# Mutating a nanobody against a Providencia immunity protein

The target is a contact-dependent growth inhibition system immunity protein from Providencia.

Target sequence: MITFRKLLTNSISTTEKHISPLDDWFYRIIDIPISNLSIEDICRAIRQKLFLETILPNARNILKDDPLAGEFYDGELIAAIASLSSDNIEQNIEIINEIKAILTSLDISEQSKDLQQDILKIMSY

Starting nanobody, numbered sequentially along the chain: EVQLVESGGGLVQPGRSLTLSCAASGFDSPLAIMGWYRQAPGKQRELVAAIRLVKTYYADSVKGRFTISRDNAKNSIYLQMNSLRPEDTALYYCAITTGYSDLDVSVSEVDYWGQGTQVTVSS

Structure prediction before any mutation:
């Protein structure tokens, strides 16, 4: 089972001095199998651009089941993917194209304006 | 108190190599971006290389010649500088940035700086 700890090549220090809330989150989820991460955790990992080569296929699988997947609101996972930069997209173009294909089945005219903008941004990838 | 201490600078001939080290203390964040910046006389400080977890970034001017690495157990980063050129002459700074995921961090977004170590490349 793949975890963030297994994707790290070096040991993680446990000496804490100025740990941010983001570091607290990372330590909480570092040993959770990526396939078992919550939708919120996957969204956060995408926004933080963590191990996208492994995270985006899991996001694709969630979107296959529910294109409007989100923990706090419909389309939260789409919104996270819309935050990716050009370098992230270029390095993951095959999985991004699969996600674009999933999103073509949505009738975007029925979605909120924010979600429409996120979908259009992804379609321009 | 966060402290960044650089070492490994010196005077070298063109084509030679140096390894810079930066030890961080008072701060331990696995998601922090750590990086090397440099400032040549009369020039703006510029990003040279950065590392976060297993991802690295290099400025175009140093790709293929410089390698950044990180030892999380020692809370340290290193810059292996090969095939040094006179234009690599600069004061090299270690830096820490938190809260962001893009490795090409601008100077204005850096949270902590070291004092710098001088690298001089001349015959």
């Amino acid at each position: 089972m793949i975890t963030f700890r297994k994707l790290l090549t070096n040991s993680i220090s446990t000496t804490e001095k100025h740990i941010s809330p983001l570091d607290d989150w990372f330590y909480r989820i570092i040993d959770i199998p990526i396939s078992n991460l919550s939708i919120e955790d996957i969204c956060r990992a995408i926004r933080q651009k963590l191990f996208l080569e492994t995270i985006l296929p899991n996001a694709r699988n969630i979107l296959k089941d529910d294109p409007l997947a989100g923990e706090f609101y419909d389309g939260e996972l789409i919104a996270a993917i819309a935050s990716l930069s050009s370098d992230n997209i270029e390095q993951n173009i095959e999985i991004i194209n699969e996600i674009k294909a999933i999103l073509t089945s949505l009738d975007i005219s029925e979605q909120s304006k924010d979600l429409q903008q996120d979908i259009l941004k992804i379609m321009s990838y | 108190e966060v402290q960044l201490v650089e070492s490994g600078g010196g005077l070298v001939q063109p084509g030679r190599s140096l390894t810079l080290s930066c030890a961080a203390s008072g701060f331990d964040s696995p998601l922090a971006i750590m990086g090397w910046y440099r400032q040549a006389p009369g020039k703006q400080r510029e990003l040279v290389a950065a590392i976060r977890l297993v991802k690295t970034y290099y400025a175009d001017s140093v790709k293929g010649r410089f390698t950044i690495s990180r030892d999380n157990a020692k809370n340290s980063i290193y810059l292996q500088m090969n095939s040094l050129r006179p234009e690599d002459t600069a004061l090299y700074y270690c830096a820490i940035t938190t809260g962001y995921s893009d490795l090409d961090v601008s100077v204005s977004e850096v949270d902590y700086w070291g004092q710098g170590t001088q690298v001089t490349v001349s015959s």

All structures and binding effects here are computed, not measured, and may be mistaken.

## L31A and R52T

On this prediction, L31A with R52T would make binding much weaker. In the starting design, our first template, L31 of CDR1 lies against the target's L22, F26 and L50, and its backbone hydrogen-bonds to D23. R52 of CDR2 hydrogen-bonds to both the side chain and backbone of target Q48. Alanine and threonine probably lack the reach for these side-chain contacts, but the variant has no reliable pose, and the two effects cannot be separated.

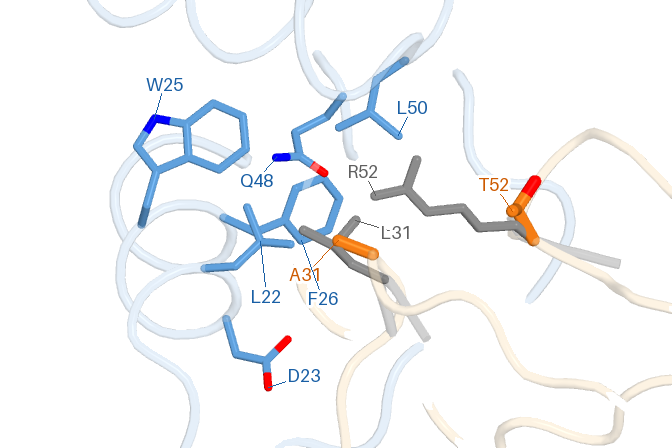
L31A and R52T near target L22, D23, F26, Q48 and L50, with old side chains gray, new ones orange and target residues blue. These views use one predicted model apiece and draw its polar contacts as dashes; the description keeps to bonds found in a majority of the models.

## V54I

In the model, V54I renders the binder about as sticky toward the target as before. Valine at this CDR2 position rests on target F51; isoleucine keeps that contact and reaches T9, while the binder's N72 picks up target I12. The added contacts bring no clear benefit, so valine stays.

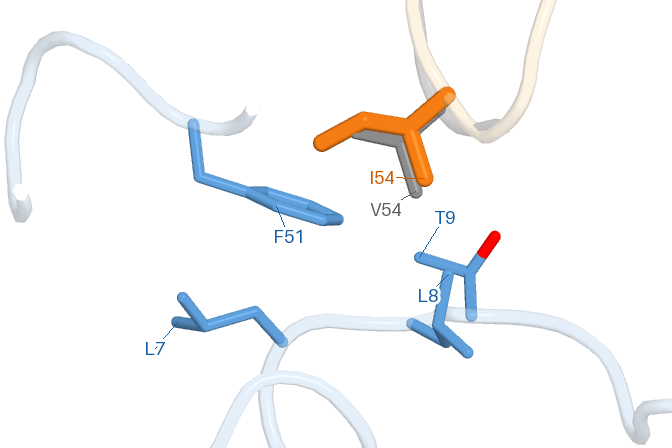
V54I beside target L7, L8, T9 and F51.

## R52H, V54Y and S101E

Think of R52H, V54Y and S101E together as a predicted downgrade to binding. Histidine may be too short for arginine's bonds to target Q48, and tyrosine adds bulk beside target F51. S101 in CDR3 touches the target's Q48 and hydrogen-bonds to K49, so glutamate might pair with that lysine, but no dependable pose shows whether it does.

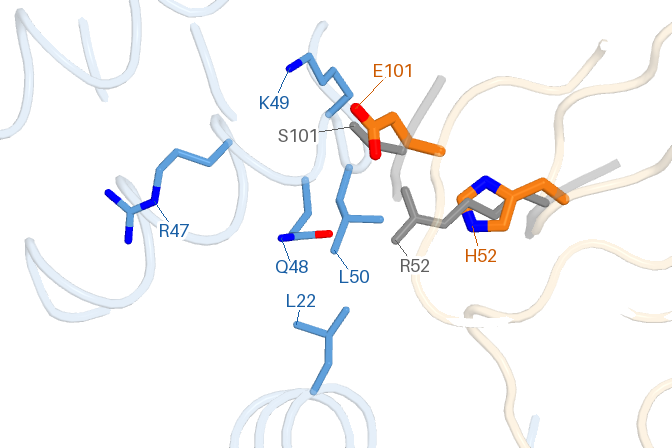
S101E and R52H with target R47, Q48, K49 and L50.

## L31F

The L31F variant is one to drop, as it is predicted to bind worse. Its placement on the target is uncertain. Phenylalanine is still hydrophobic, so I suspect shape: a broad, rigid ring may not fit where leucine nestles among the target's L22, F26 and L50.

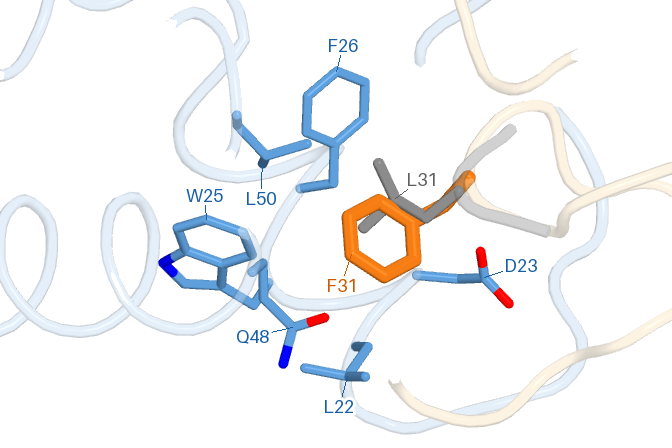
L31F among target L22, D23, W25, F26 and L50.

## P30I and S101T

By this calculation, P30I with S101T would make binding stronger. P30 in CDR1 lies on the target's F26 and Y27. Isoleucine keeps both, reaches target I12 and forms a backbone hydrogen bond to D23, plausibly through the amide hydrogen that proline lacks. T101 stays against target Q48 and K49 but loses serine's hydrogen bond. The contacts point toward position 30, though neither mutation is tested alone. Both enter the template.

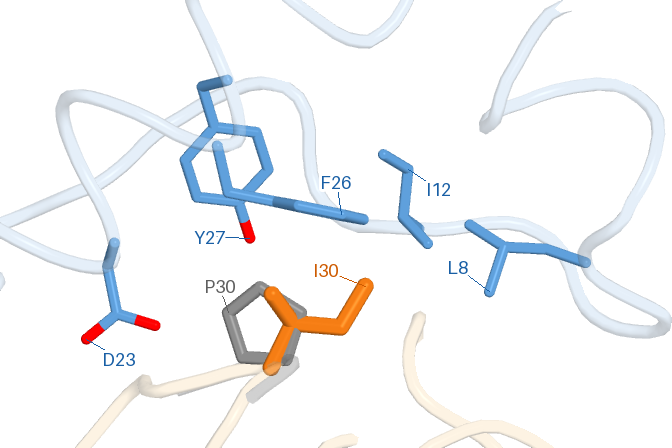
P30I with target I12, D23, F26 and Y27.

## R52I

As modelled, R52I leaves the binder far less sticky toward the target. Isoleucine's side chain cannot make arginine's hydrogen bonds to target Q48, and no convincing complex emerges. Because this mutation comes alone, it shows that the model depends on R52, most likely as a polar anchor.

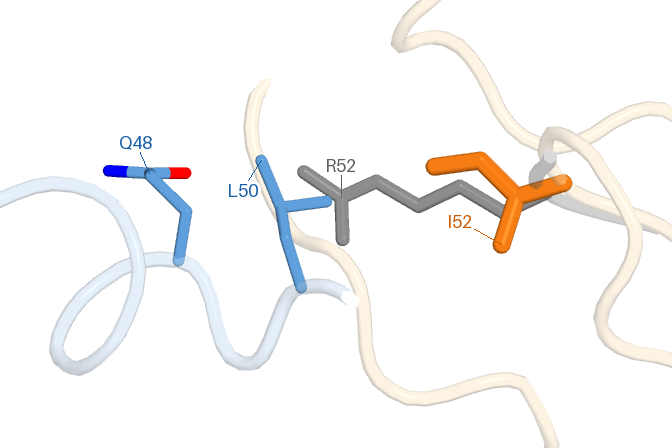
R52I next to target Q48 and L50.

## S29R, L31F and L53R

Consider S29R, L31F and L53R a large downgrade to predicted binding. In the template, S29 hydrogen-bonds to target D23, and L53 sits against the target's L8, F26 and F51. With no trustworthy pose, I can only infer that a charge at 53 suits this nonpolar patch poorly, compounding the cost already seen for L31F.

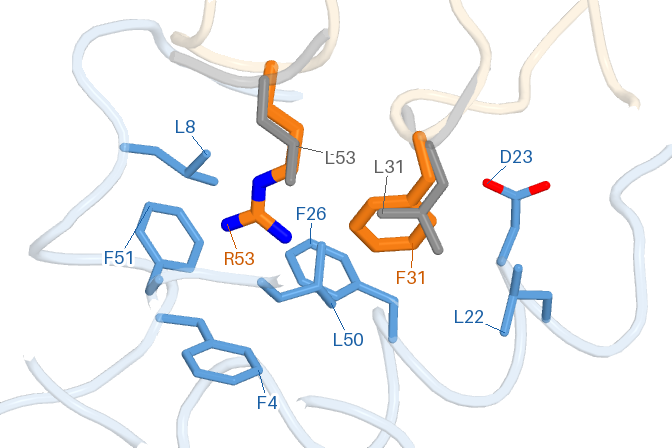
L53R and L31F laid onto the template's pose, with target L8, L22, F26, L50 and F51.

## D28H, S29K and L53W

The D28H, S29K and L53W variant is a discard, expected to bind far worse. It too cannot be placed reliably. The binder's D28 only grazes the target between S13 and I19, so the other positions are likelier culprits. Tryptophan may crowd target L8, F26 and F51, and lysine, despite its complementary charge, may be too long to replace serine at target D23.

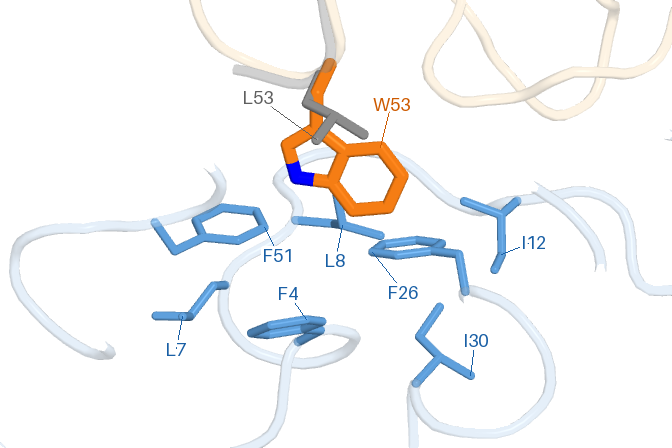
L53W laid onto the template's pose, with target F4, L8, F26 and F51.

## D104R

On this prediction, D104R would make binding essentially no different. The CDR3 aspartate has no lasting contact with the target, whereas arginine forms a salt bridge with target D87. Exposed ion pairs often yield little because water competes for both partners, which may apply here. The template keeps D104.

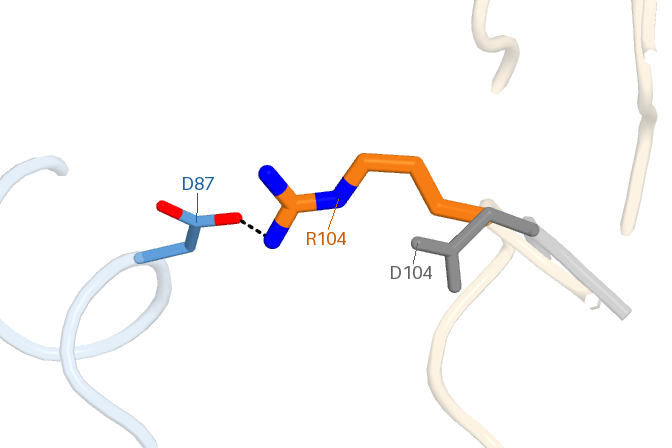
D104R and target D87.

## I30M and R52P

In the calculation, I30M with R52P renders the binder much less sticky. Methionine puts a more flexible chain where isoleucine meets target I12, F26 and Y27. Proline removes the side chain that holds target Q48 and may distort CDR2. No credible pose results, and given R52I, losing arginine could be explanation enough.

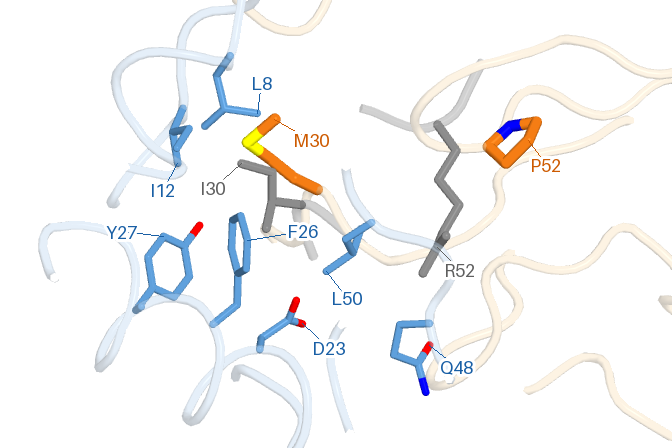
I30M and R52P with target I12, F26, Y27, Q48 and L50.

## D28V

Think of D28V as a predicted upgrade to binding. Aspartate skims the target's S13, T15, E16, H18 and I19, while valine brushes only I19. The neighbouring binder residue F27 now settles on I19, and L31 loses its backbone bond to target D23. Valine itself contributes little contact, so the benefit may come from resettling CDR1 or removing a negative charge near target E16. D28V joins the template.

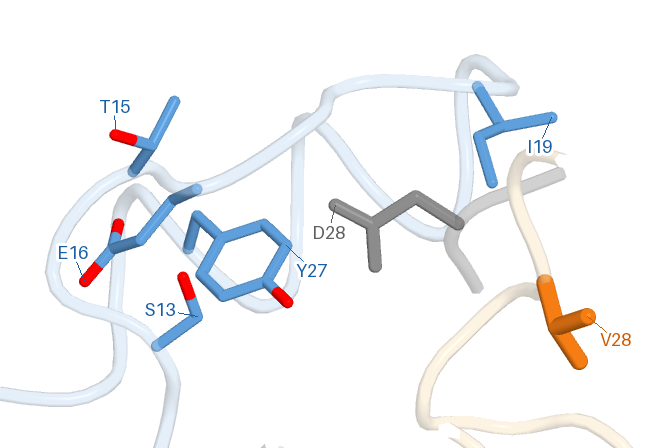
D28V near target S13, T15, E16 and I19.

## L53M

The L53M variant brings no real gain or loss in predicted binding. Methionine covers the same target residues as leucine, L8, F26 and F51, although the binder's I30 slips off target Y27. The patch seems to accept another hydrophobic chain of similar size. The template retains leucine.

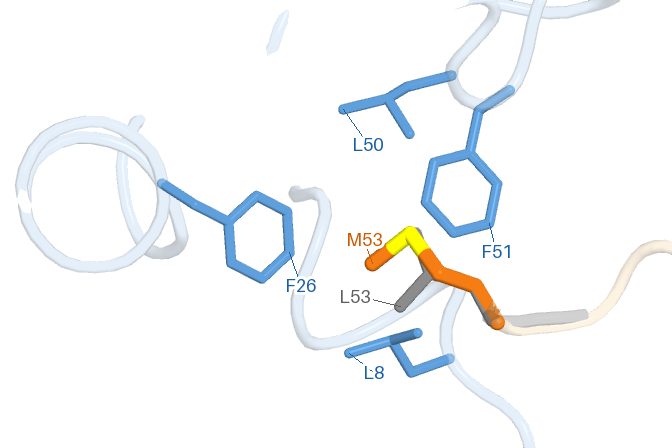
L53M against target L8, F26, L50 and F51.

## I30M, R52I and V54H

According to the model, I30M, R52I and V54H would make binding much weaker. R52I, which gives up the bonds to target Q48, was already very costly alone. Histidine also brings polarity to where V54 now meets target L8 and F51, but without a reliable pose this variant says little about either V54H or I30M.

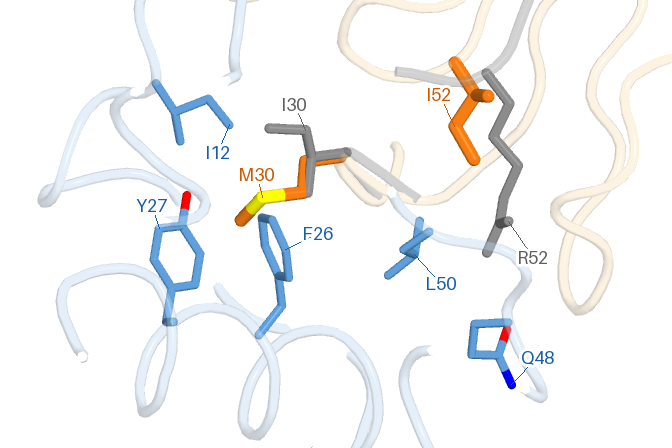
I30M and R52I with target I12, F26, Y27 and Q48.

## L31I

In this prediction, L31I makes the binder far less sticky toward the target. Isoleucine still touches target L22 and F26 but loses leucine's contact with L50. The two are isomers, so the likely issue is branching next to the backbone, which changes both the side chain's fit and the loop's freedom. The lost contact alone hardly explains so large an effect.

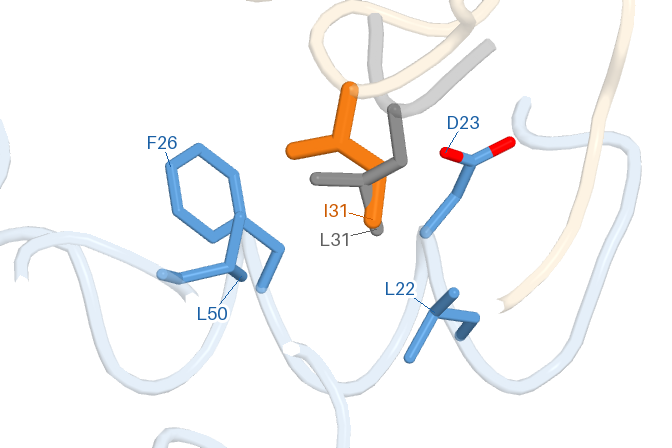
L31I with target L22, D23, F26 and L50.

## I30W and L31E

Regard I30W with L31E as a major downgrade to computed binding. The pose is unresolved, but the chemistry suggests why it suffers. Glutamate brings a charge to leucine's hydrophobic site on target L22, F26 and L50, close to the acidic D23. Tryptophan may also be too large for isoleucine's place against target I12, F26 and Y27.

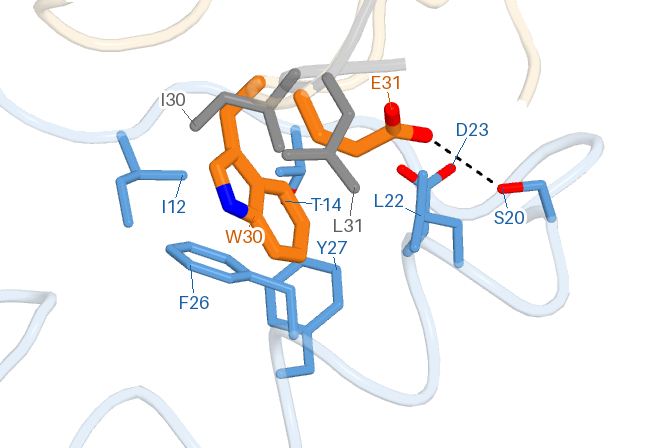
I30W and L31E near target I12, L22, D23, F26 and Y27.

## F27G, D104R and D111N

The F27G, D104R and D111N variant is a keeper, predicted to bind better. F27 leans on target K17 and I19, whereas glycine scarcely reaches I19. Meanwhile the binder's I30 regains its backbone bond to target D23, which had lapsed in the template. Positions 104 and 111 in CDR3 make no persistent target contact before or after.

Glycine may let CDR1 relax, and removing two acidic residues may help electrostatically, but the contacts do not settle the cause, and D104R alone was neutral on an earlier template. All three mutations are carried forward.

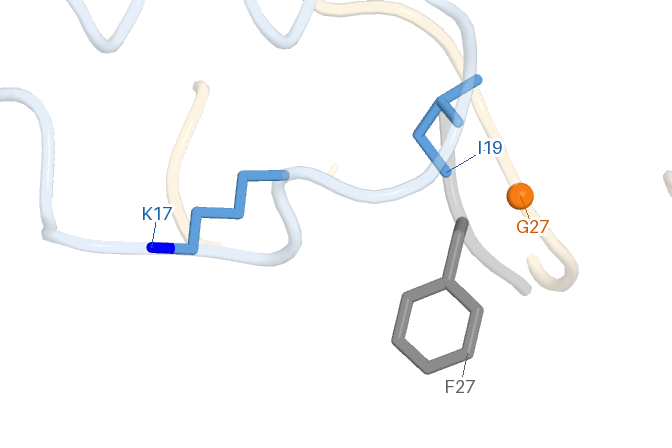
F27G beside target K17 and I19.

## S106G

On this prediction, S106G would leave binding about the same. Neither serine nor glycine at this CDR3 position engages the target consistently, and any extra flexibility seems to matter little. The template keeps serine.

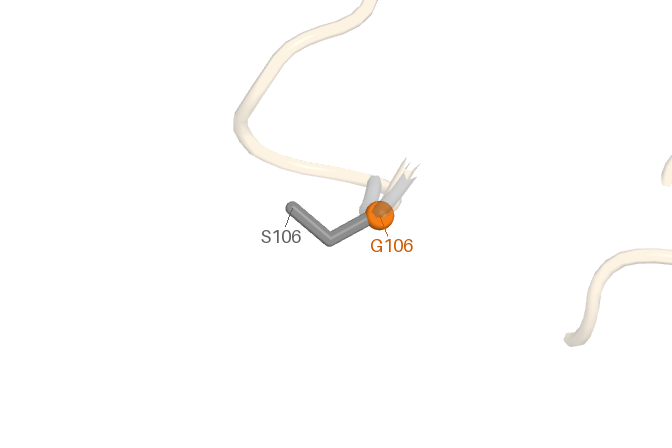
S106G, with no target residue close enough to draw.

## The resulting design and what the target favors

The best design carries F27G, D28V, P30I, S101T, D104R and D111N. It is predicted to bind far better than the starting nanobody, with moderate confidence in the modelled interface.

Final sequence: EVQLVESGGGLVQPGRSLTLSCAASGGVSILAIMGWYRQAPGKQRELVAAIRLVKTYYADSVKGRFTISRDNAKNSIYLQMNSLRPEDTALYYCAITTGYTDLRVSVSEVNYWGQGTQVTVSS

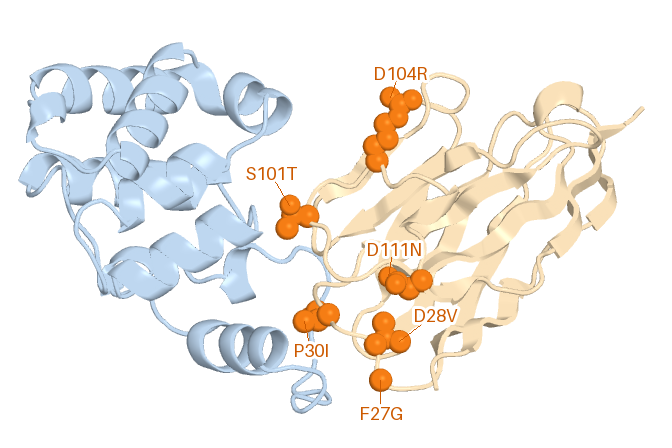
The final complex, with the target pale blue, the binder pale orange and side chains that differ from the start as orange spheres.

The predictions favor medium-sized aliphatic side chains over the target's hydrophobic surface around F26. The binder's I30 covers target F26 and Y27, and its L31 fits against L22, F26 and L50. In CDR2, L53 and V54 share target L8 and F51, with L53 also reaching F26. Position 31 prefers leucine to everything tried, while 53 tolerates methionine and 54 isoleucine.

Around that core, the models favor arginine at 52 to hydrogen-bond with target Q48, and retain a small polar S29 and a free backbone amide at 30 facing target D23. The binder's T101 rests on target Q48 and K49. Its K55 bonds to target Q91 and its R70 backbone to target N10, though neither position was varied. Valine is preferred to aspartate at 28.

Above all, the predictions argue against replacing R52 or reshaping L31. Large aromatic or charged residues at 29, 30 and 53 also look unfavorable, although that evidence comes only from combined mutations. Extra peripheral contacts, even a salt bridge, need not improve predicted binding.